# Designing a minibinder for a DUF2283 protein

Our target is a DUF2283 domain-containing protein from Methanobacterium.

Target sequence: MINKKPEKMGMEYDLKNDSLFLYKKDKTNYNESIEIGEDFILDFDENSVPISFEMLDVSKILGVKKFSVKNLKKLSGVIGISKDSIRIKLEFIVPAHREKLKKPVLFEVPNDFNLPNTITNLDLAKA

Starting binder: DDKTLILKDPERLPIRLVRILQLYNGAESSNSTAEVTVEDDGIVTATLTYTEDGETKKAYGIATPSVIAEDTETGKNTYRVTLKLL

In silico complex, binder last:
Amino acid sequence: MINKKPEKMGMEYDLKNDSLFLYKKDKTNYNESIEIGEDFILDFDENSVPISFEMLDVSKILGVKKFSVKNLKKLSGVIGISKDSIRIKLEFIVPAHREKLKKPVLFEVPNDFNLPNTITNLDLAKA
Amino acid sequence: DDKTLILKDPERLPIRLVRILQLYNGAESSNSTAEVTVEDDGIVTATLTYTEDGETKKAYGIATPSVIAEDTETGKNTYRVTLKLL
Repeated sequence: MINKKPEKMGMEYDLKNDSLFLYKKDKTNYNESIEIGEDFILDFDENSVPISFEMLDVSKILGVKKFSVKNLKKLSGVIGISKDSIRIKLEFIVPAHREKLKKPVLFEVPNDFNLPNTITNLDLAKA
Repeated sequence: DDKTLILKDPERLPIRLVRILQLYNGAESSNSTAEVTVEDDGIVTATLTYTEDGETKKAYGIATPSVIAEDTETGKNTYRVTLKLL
């Protein structure tokens, strides 16, 4: 892929349920959602382009307190869909004990959904 | 066209329907309110009231789950959910 700008995403953290939503802020032509493993839900538009995702058990996966997730400093990532796999790579920067910790997350599952190839770079709209 | 999702945890369907309505209409929790009803048969309806360009607007969604698989070891079902977004 030649020079792709990150999608600037809105974020909502559900403290009670420990779930994190990242979503495009504009109107979308939502079409379908899939569950990826036990911890991710991807949302797609009518062109099979990712427009949102939900990450479950975020504080547990990162090994931090929920308050650290609520006060997330930065989140960036790549959602890569190829013929063989769906790969979600995220990097969280969270506050902990007067420090900023980098917390990488990688999920990879087979592409058993016949999704077309895409690469989606994403960032929070505001850090 | 009908929209669909595959879901293993039906308790998440209400919040998933609200999120999908938000995505479809370009709304966020900060500028919208949702009313959700879950029927005994698992059908979920939602009304999203949101602000766009200073106007109050409403969107409606209906999610109809059906079982497509059962894991006989755990007894957990996999659902296909048909969505109508109005």

The structures we discuss are computed, so every effect on binding is a prediction rather than a measurement.

## 1. R12F and R19A

We begin in the binder's first helix. R12 forms a salt bridge with target E54, while R19 pairs with target E12 and rests against F21. Carrying both substitutions, the binder is predicted to be far weaker, so the starting design remains our template.

F12 spreads across the target around F21, but A19 loses touch. The new packing may not repay the lost charge pairs.

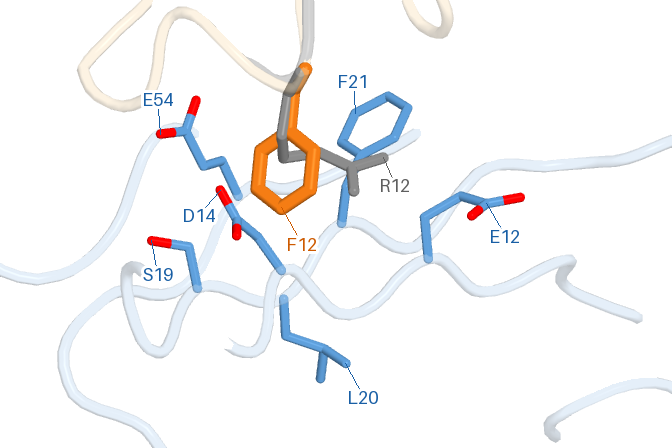
R12F near target E12, F21 and E54, with the old side chain gray, the new one orange and target residues blue. In every panel, a dashed line is a polar contact in that particular model; the text counts only contacts that most of the models share.

## 2. K3Y and I20L

Binder K3 lies against target Y30 and N31, hydrogen-bonds to Y30's backbone and pairs with E46. Binder I20 also meets Y30. With these substitutions, predicted binding weakens sharply.

Both replacements still reach Y30, but tyrosine loses lysine's hydrogen bond and salt bridge, a plausible cost.

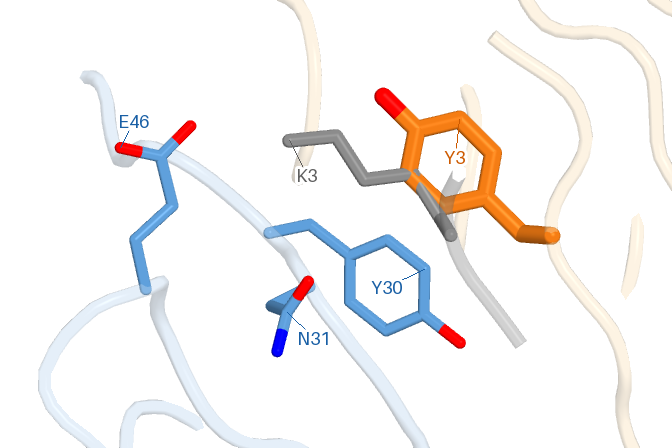
K3Y beside target Y30, N31 and E46.

## 3. I6K and I20L

Now I20L, facing target Y30, comes with a change at binder I6, which grazes target S33 and E35. Provided both are present, the binder's hold is expected to loosen.

K6 only brushes E35, and L20 still meets Y30. Two setbacks now share I20L, so leucine may fit poorly, though neither isolates it.

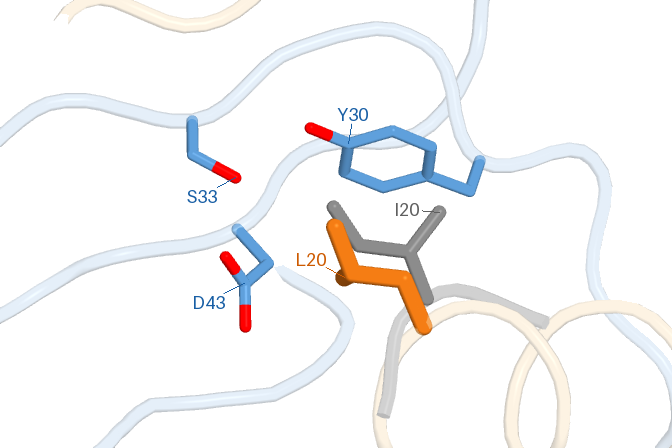
I20L with target Y30, S33 and D43.

## 4. T4H and I15R

Binder T4, in the first strand, pairs its backbone with target N31 and S33. I15, on the helix, hardly reaches target D14. Predicted affinity after these substitutions is improved, and this mutant becomes the template.

H4 preserves the pairing, while R15 forms salt bridges with target D14 and E54. Arginine suits that acidic patch, but we cannot assign the gain to either substitution alone.

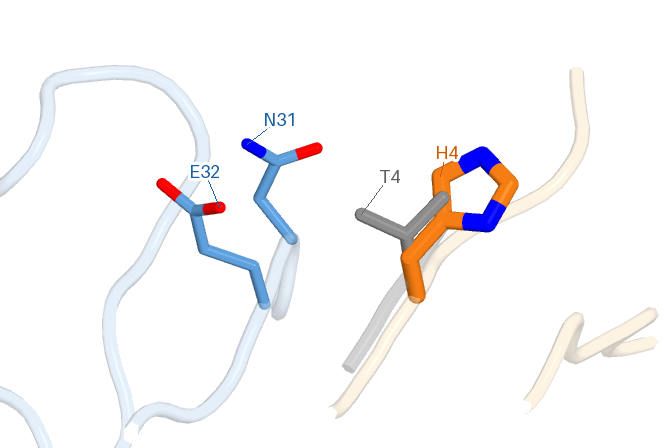
T4H beside target N31 and E32.

## 5. R12L and E28D

In our new template, R12 only skims target I41 and L56. Binder E28, in a loop, leans on target Y23 and hydrogen-bonds to it. The modelled interaction with this mutant is essentially unaffected, and we keep the template.

L12 stays peripheral and D28 preserves the Y23 contacts, so apparently little is lost.

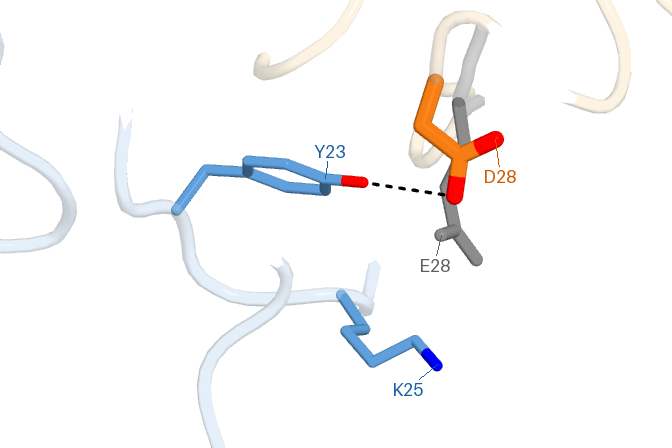
E28D near target Y23 and K25.

## 6. K8Y and R16F

Binder K8 grazes target E35. R16 touches target I41, hydrogen-bonds to S33 and forms salt bridges with D43 and E54. Carrying this pair, the mutant is predicted to bind much more weakly.

Y8 and binder I6 gain backbone bonds to the target, but F16 retains only I41. Perhaps a ring with no polar group sits badly beside those carboxylates.

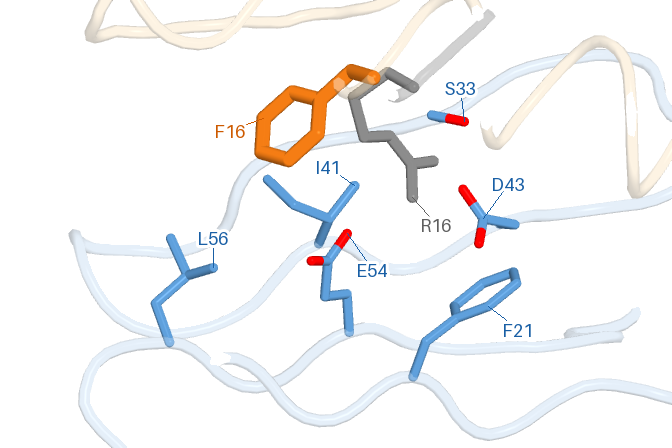
R16F among target S33, I41, D43 and E54.

## 7. E28Q and L83F

We return to binder E28, on target Y23, and also change L83, which contacts target Y30. With these substitutions, predicted binding holds about steady, and the template stands.

Q28 keeps the packing without the hydrogen bond, and F83 scarcely reaches Y30. Neither lost contact seems essential.

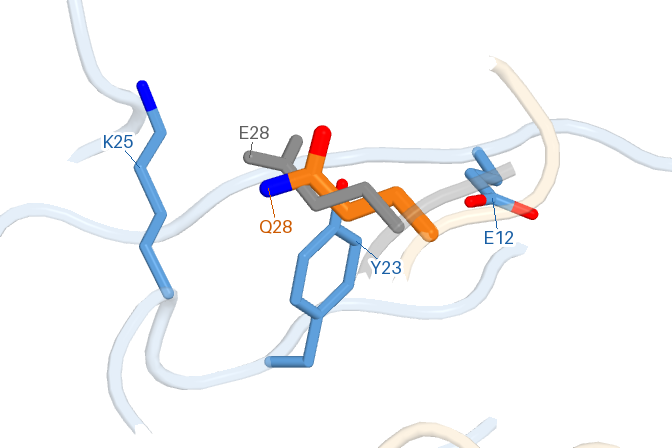
E28Q with target E12, Y23 and K25.

## 8. N25D and E28A

Binder N25 lightly touches target K27, while E28 sits on target Y23. With both replaced, the binder's hold is expected to loosen greatly.

D25 remains marginal, and A28 loses Y23 altogether. Position 28 may need enough side chain to reach that ring, although the new charge at 25 could also hurt.

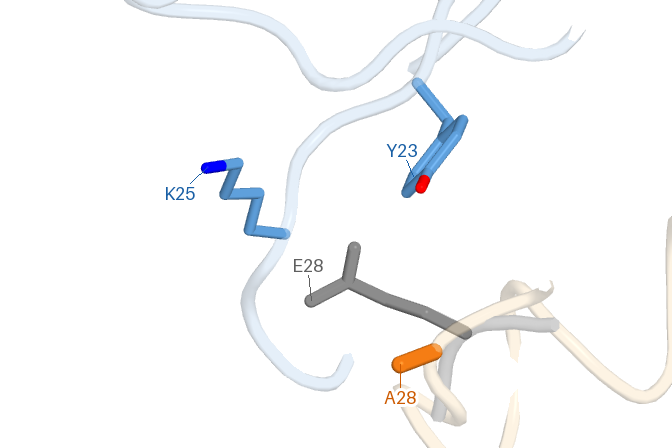
E28A near target Y23 and K25.

## 9. K3L and R12N

Again we replace binder K3, the partner of target Y30, N31 and E46, along with R12, which skims target I41 and L56. Predicted affinity for the target is reduced.

N12 stays marginal. L3 retains the packing but loses lysine's polar bonds, and neighboring H4 loses its strand pairing. This suggests that lysine helps anchor the strand.

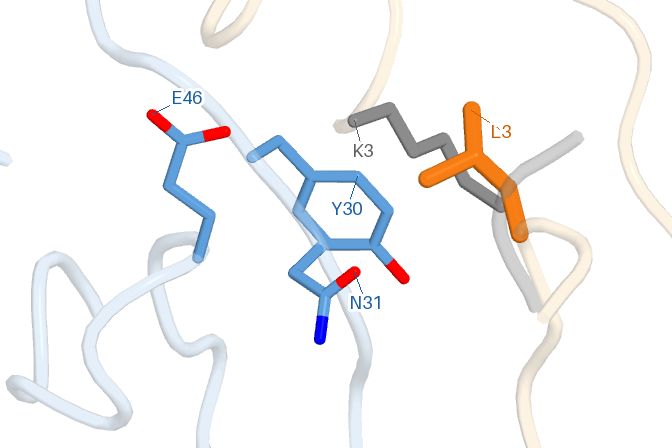
K3L beside target Y30, N31 and E46.

## 10. I20V and E28H

These binder positions each meet a target tyrosine: I20 touches Y30, and E28 touches Y23. The modelled interaction is largely unaffected by the pair, so the template stays.

Both replacements maintain their packing. Valine branches near the backbone as isoleucine does, which might explain why it fares better than leucine.

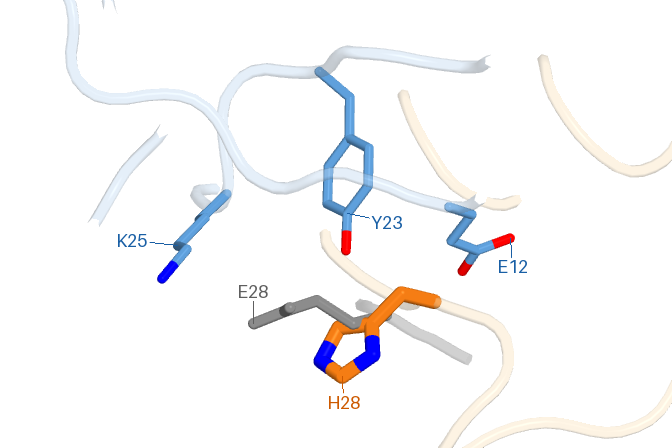
E28H with target E12, Y23 and K25.

## 11. L23Y and S29Q

Binder L23 nestles among target F21, Y23, D43 and S52, and its backbone bonds to T28. Binder S29 hydrogen-bonds to target E12. Carrying these substitutions, the mutant is probably a far weaker binder.

The tyrosine finds the backbone of target K24 and I51, but the T28 bonds disappear, and binder E28 stops packing against target Y23. Q29 bonds to E12 through its backbone. The larger side chains may crowd this corner.

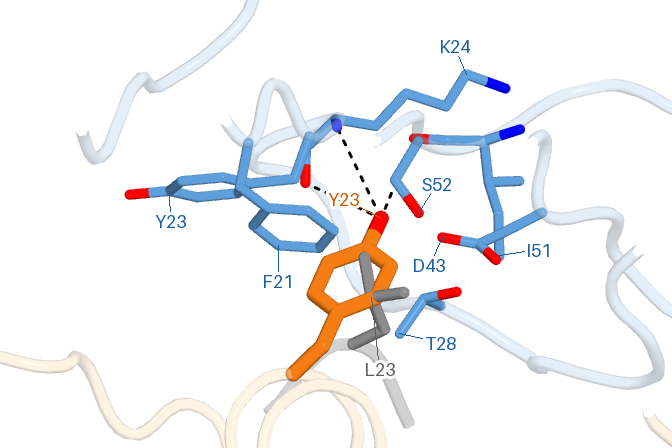
L23Y among target F21, Y23, T28, I51 and S52.

## 12. R15L and E28D

Binder R15 forms salt bridges with target D14 and E54, and E28 contacts target Y23. With both replaced, predicted binding stays about level, and we retain the template.

D28 keeps its hold on Y23, while L15 hardly touches either acid. Those attractive-looking bridges therefore seem dispensable, and may not explain the gain in mutant 4.

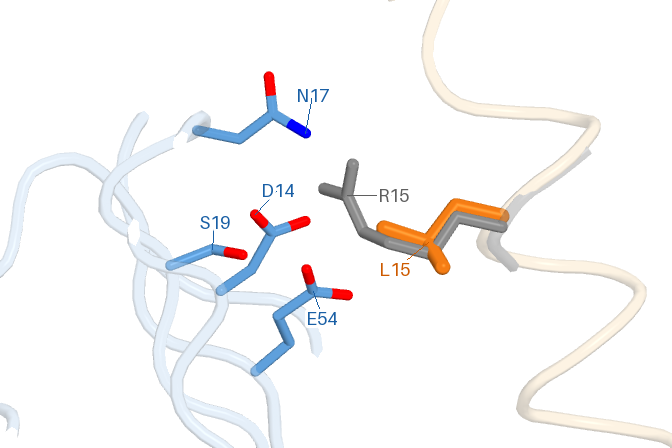
R15L near target D14, N17 and E54.

## 13. I6L and E28D

Next, E28D, facing target Y23, accompanies a change at binder I6, which brushes target S33 and E35. Provided both are present, the binder's grip is expected to hold much as before. The template is unchanged.

The contacts at both positions persist, as we might expect from such conservative substitutions.

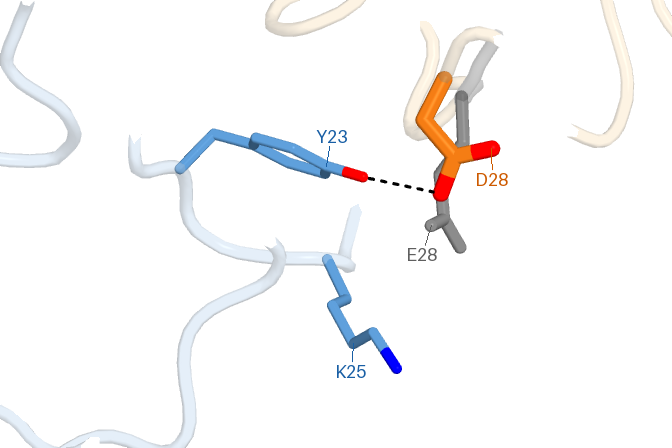
E28D beside target Y23 and K25.

## 14. L5N and S29R

Binder L5 rests on target S33, and S29 hydrogen-bonds to target E12. Predicted affinity after these substitutions is greatly reduced.

R29 gains a salt bridge with E12, but the binder shifts position. N5 merely grazes target E35, and binder K3 leaves target Y30 and N31. Either substitution could be unseating the strand.

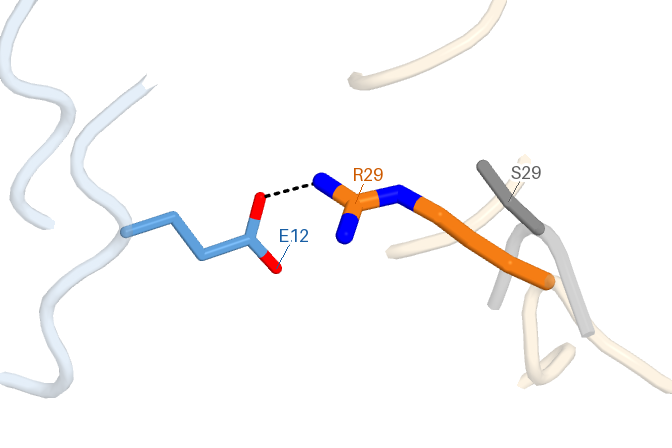
S29R with target E12, the old binder overlaid on the new pose.

## 15. R12L and R16Q

Binder R12 skims target I41 and L56, while R16 engages target S33, I41, D43 and E54. The modelled interaction benefits from this pair, and the mutant becomes our template.

L12 settles against L56. Q16 keeps I41 and, unlike phenylalanine, hydrogen-bonds to E54. Binder I6 now pairs with the backbone of target S33 and E35, although L23 loses its bonds to target T28. R12L made little difference in mutant 5, which points toward glutamine or the combination.

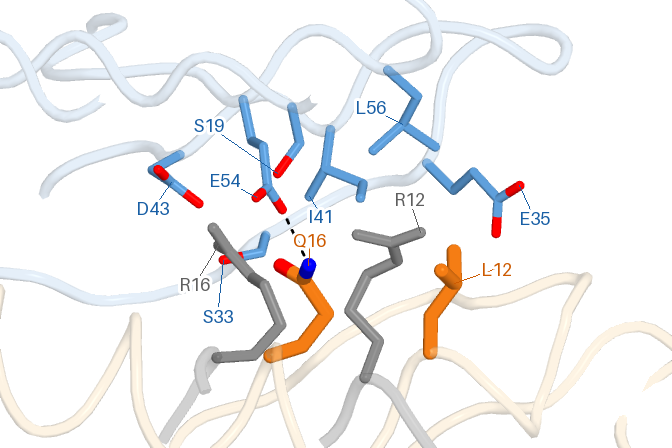
R16Q and R12L near target I41, D43, E54 and L56.

## 16. I6T and R19Y

Alongside its backbone pairing, binder I6 now packs against target I34. R19 lies on target F21 and forms salt bridges with D43 and E54. Carrying both substitutions, the binder is probably weaker than the template.

T6 keeps the pairing but loses I34. Y19 keeps its packing but loses the bridges. Either loss could matter, though both mutants lacking R19 fare poorly.

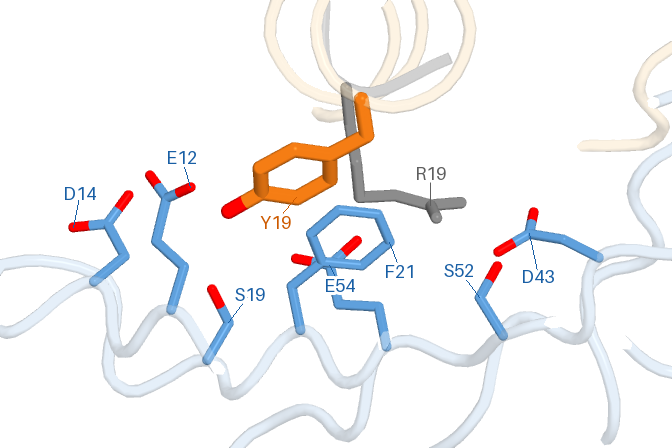
R19Y among target F21, D43 and E54.

## What this target wants

Our best design is mutant 15, carrying T4H, R12L, I15R and R16Q, and it is predicted to bind far better than the starting design.

Final binder: DDKHLILKDPELLPRQLVRILQLYNGAESSNSTAEVTVEDDGIVTATLTYTEDGETKKAYGIATPSVIAEDTETGKNTYRVTLKLL

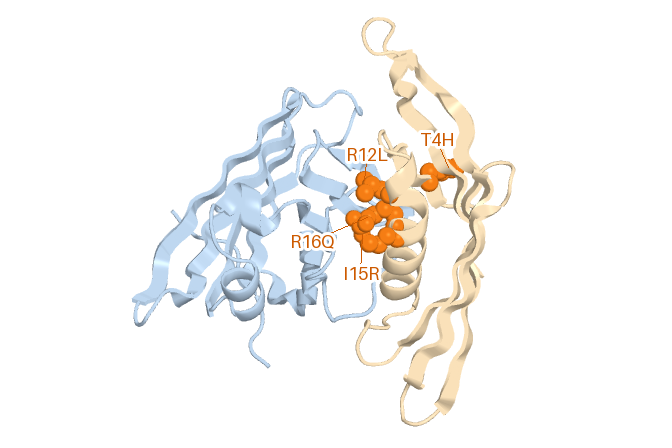
The final complex, with the target pale blue, the binder pale orange and the substituted side chains as orange spheres.

The predictions favor a binder strand paired with target S33 through E35, with lysine at position 3 reaching target Y30 and E46, and hydrophobic residues at 5 and 6. On the helix, they favor leucine at 12 against target L56, glutamine at 16 bonding to E54, and arginine at 19 between D43 and E54. Isoleucine or valine at 20 and leucine at 23 suit the target's aromatic patch around Y30 and F21.

Binder position 15 looks tolerant, as does 28, provided it still reaches target Y23. Since substitutions come in pairs, these preferences remain inferences. The predictions discourage removing K3 or R19, placing aromatic rings at 12, 16 or 23, and enlarging S29, even where the replacement makes new contacts.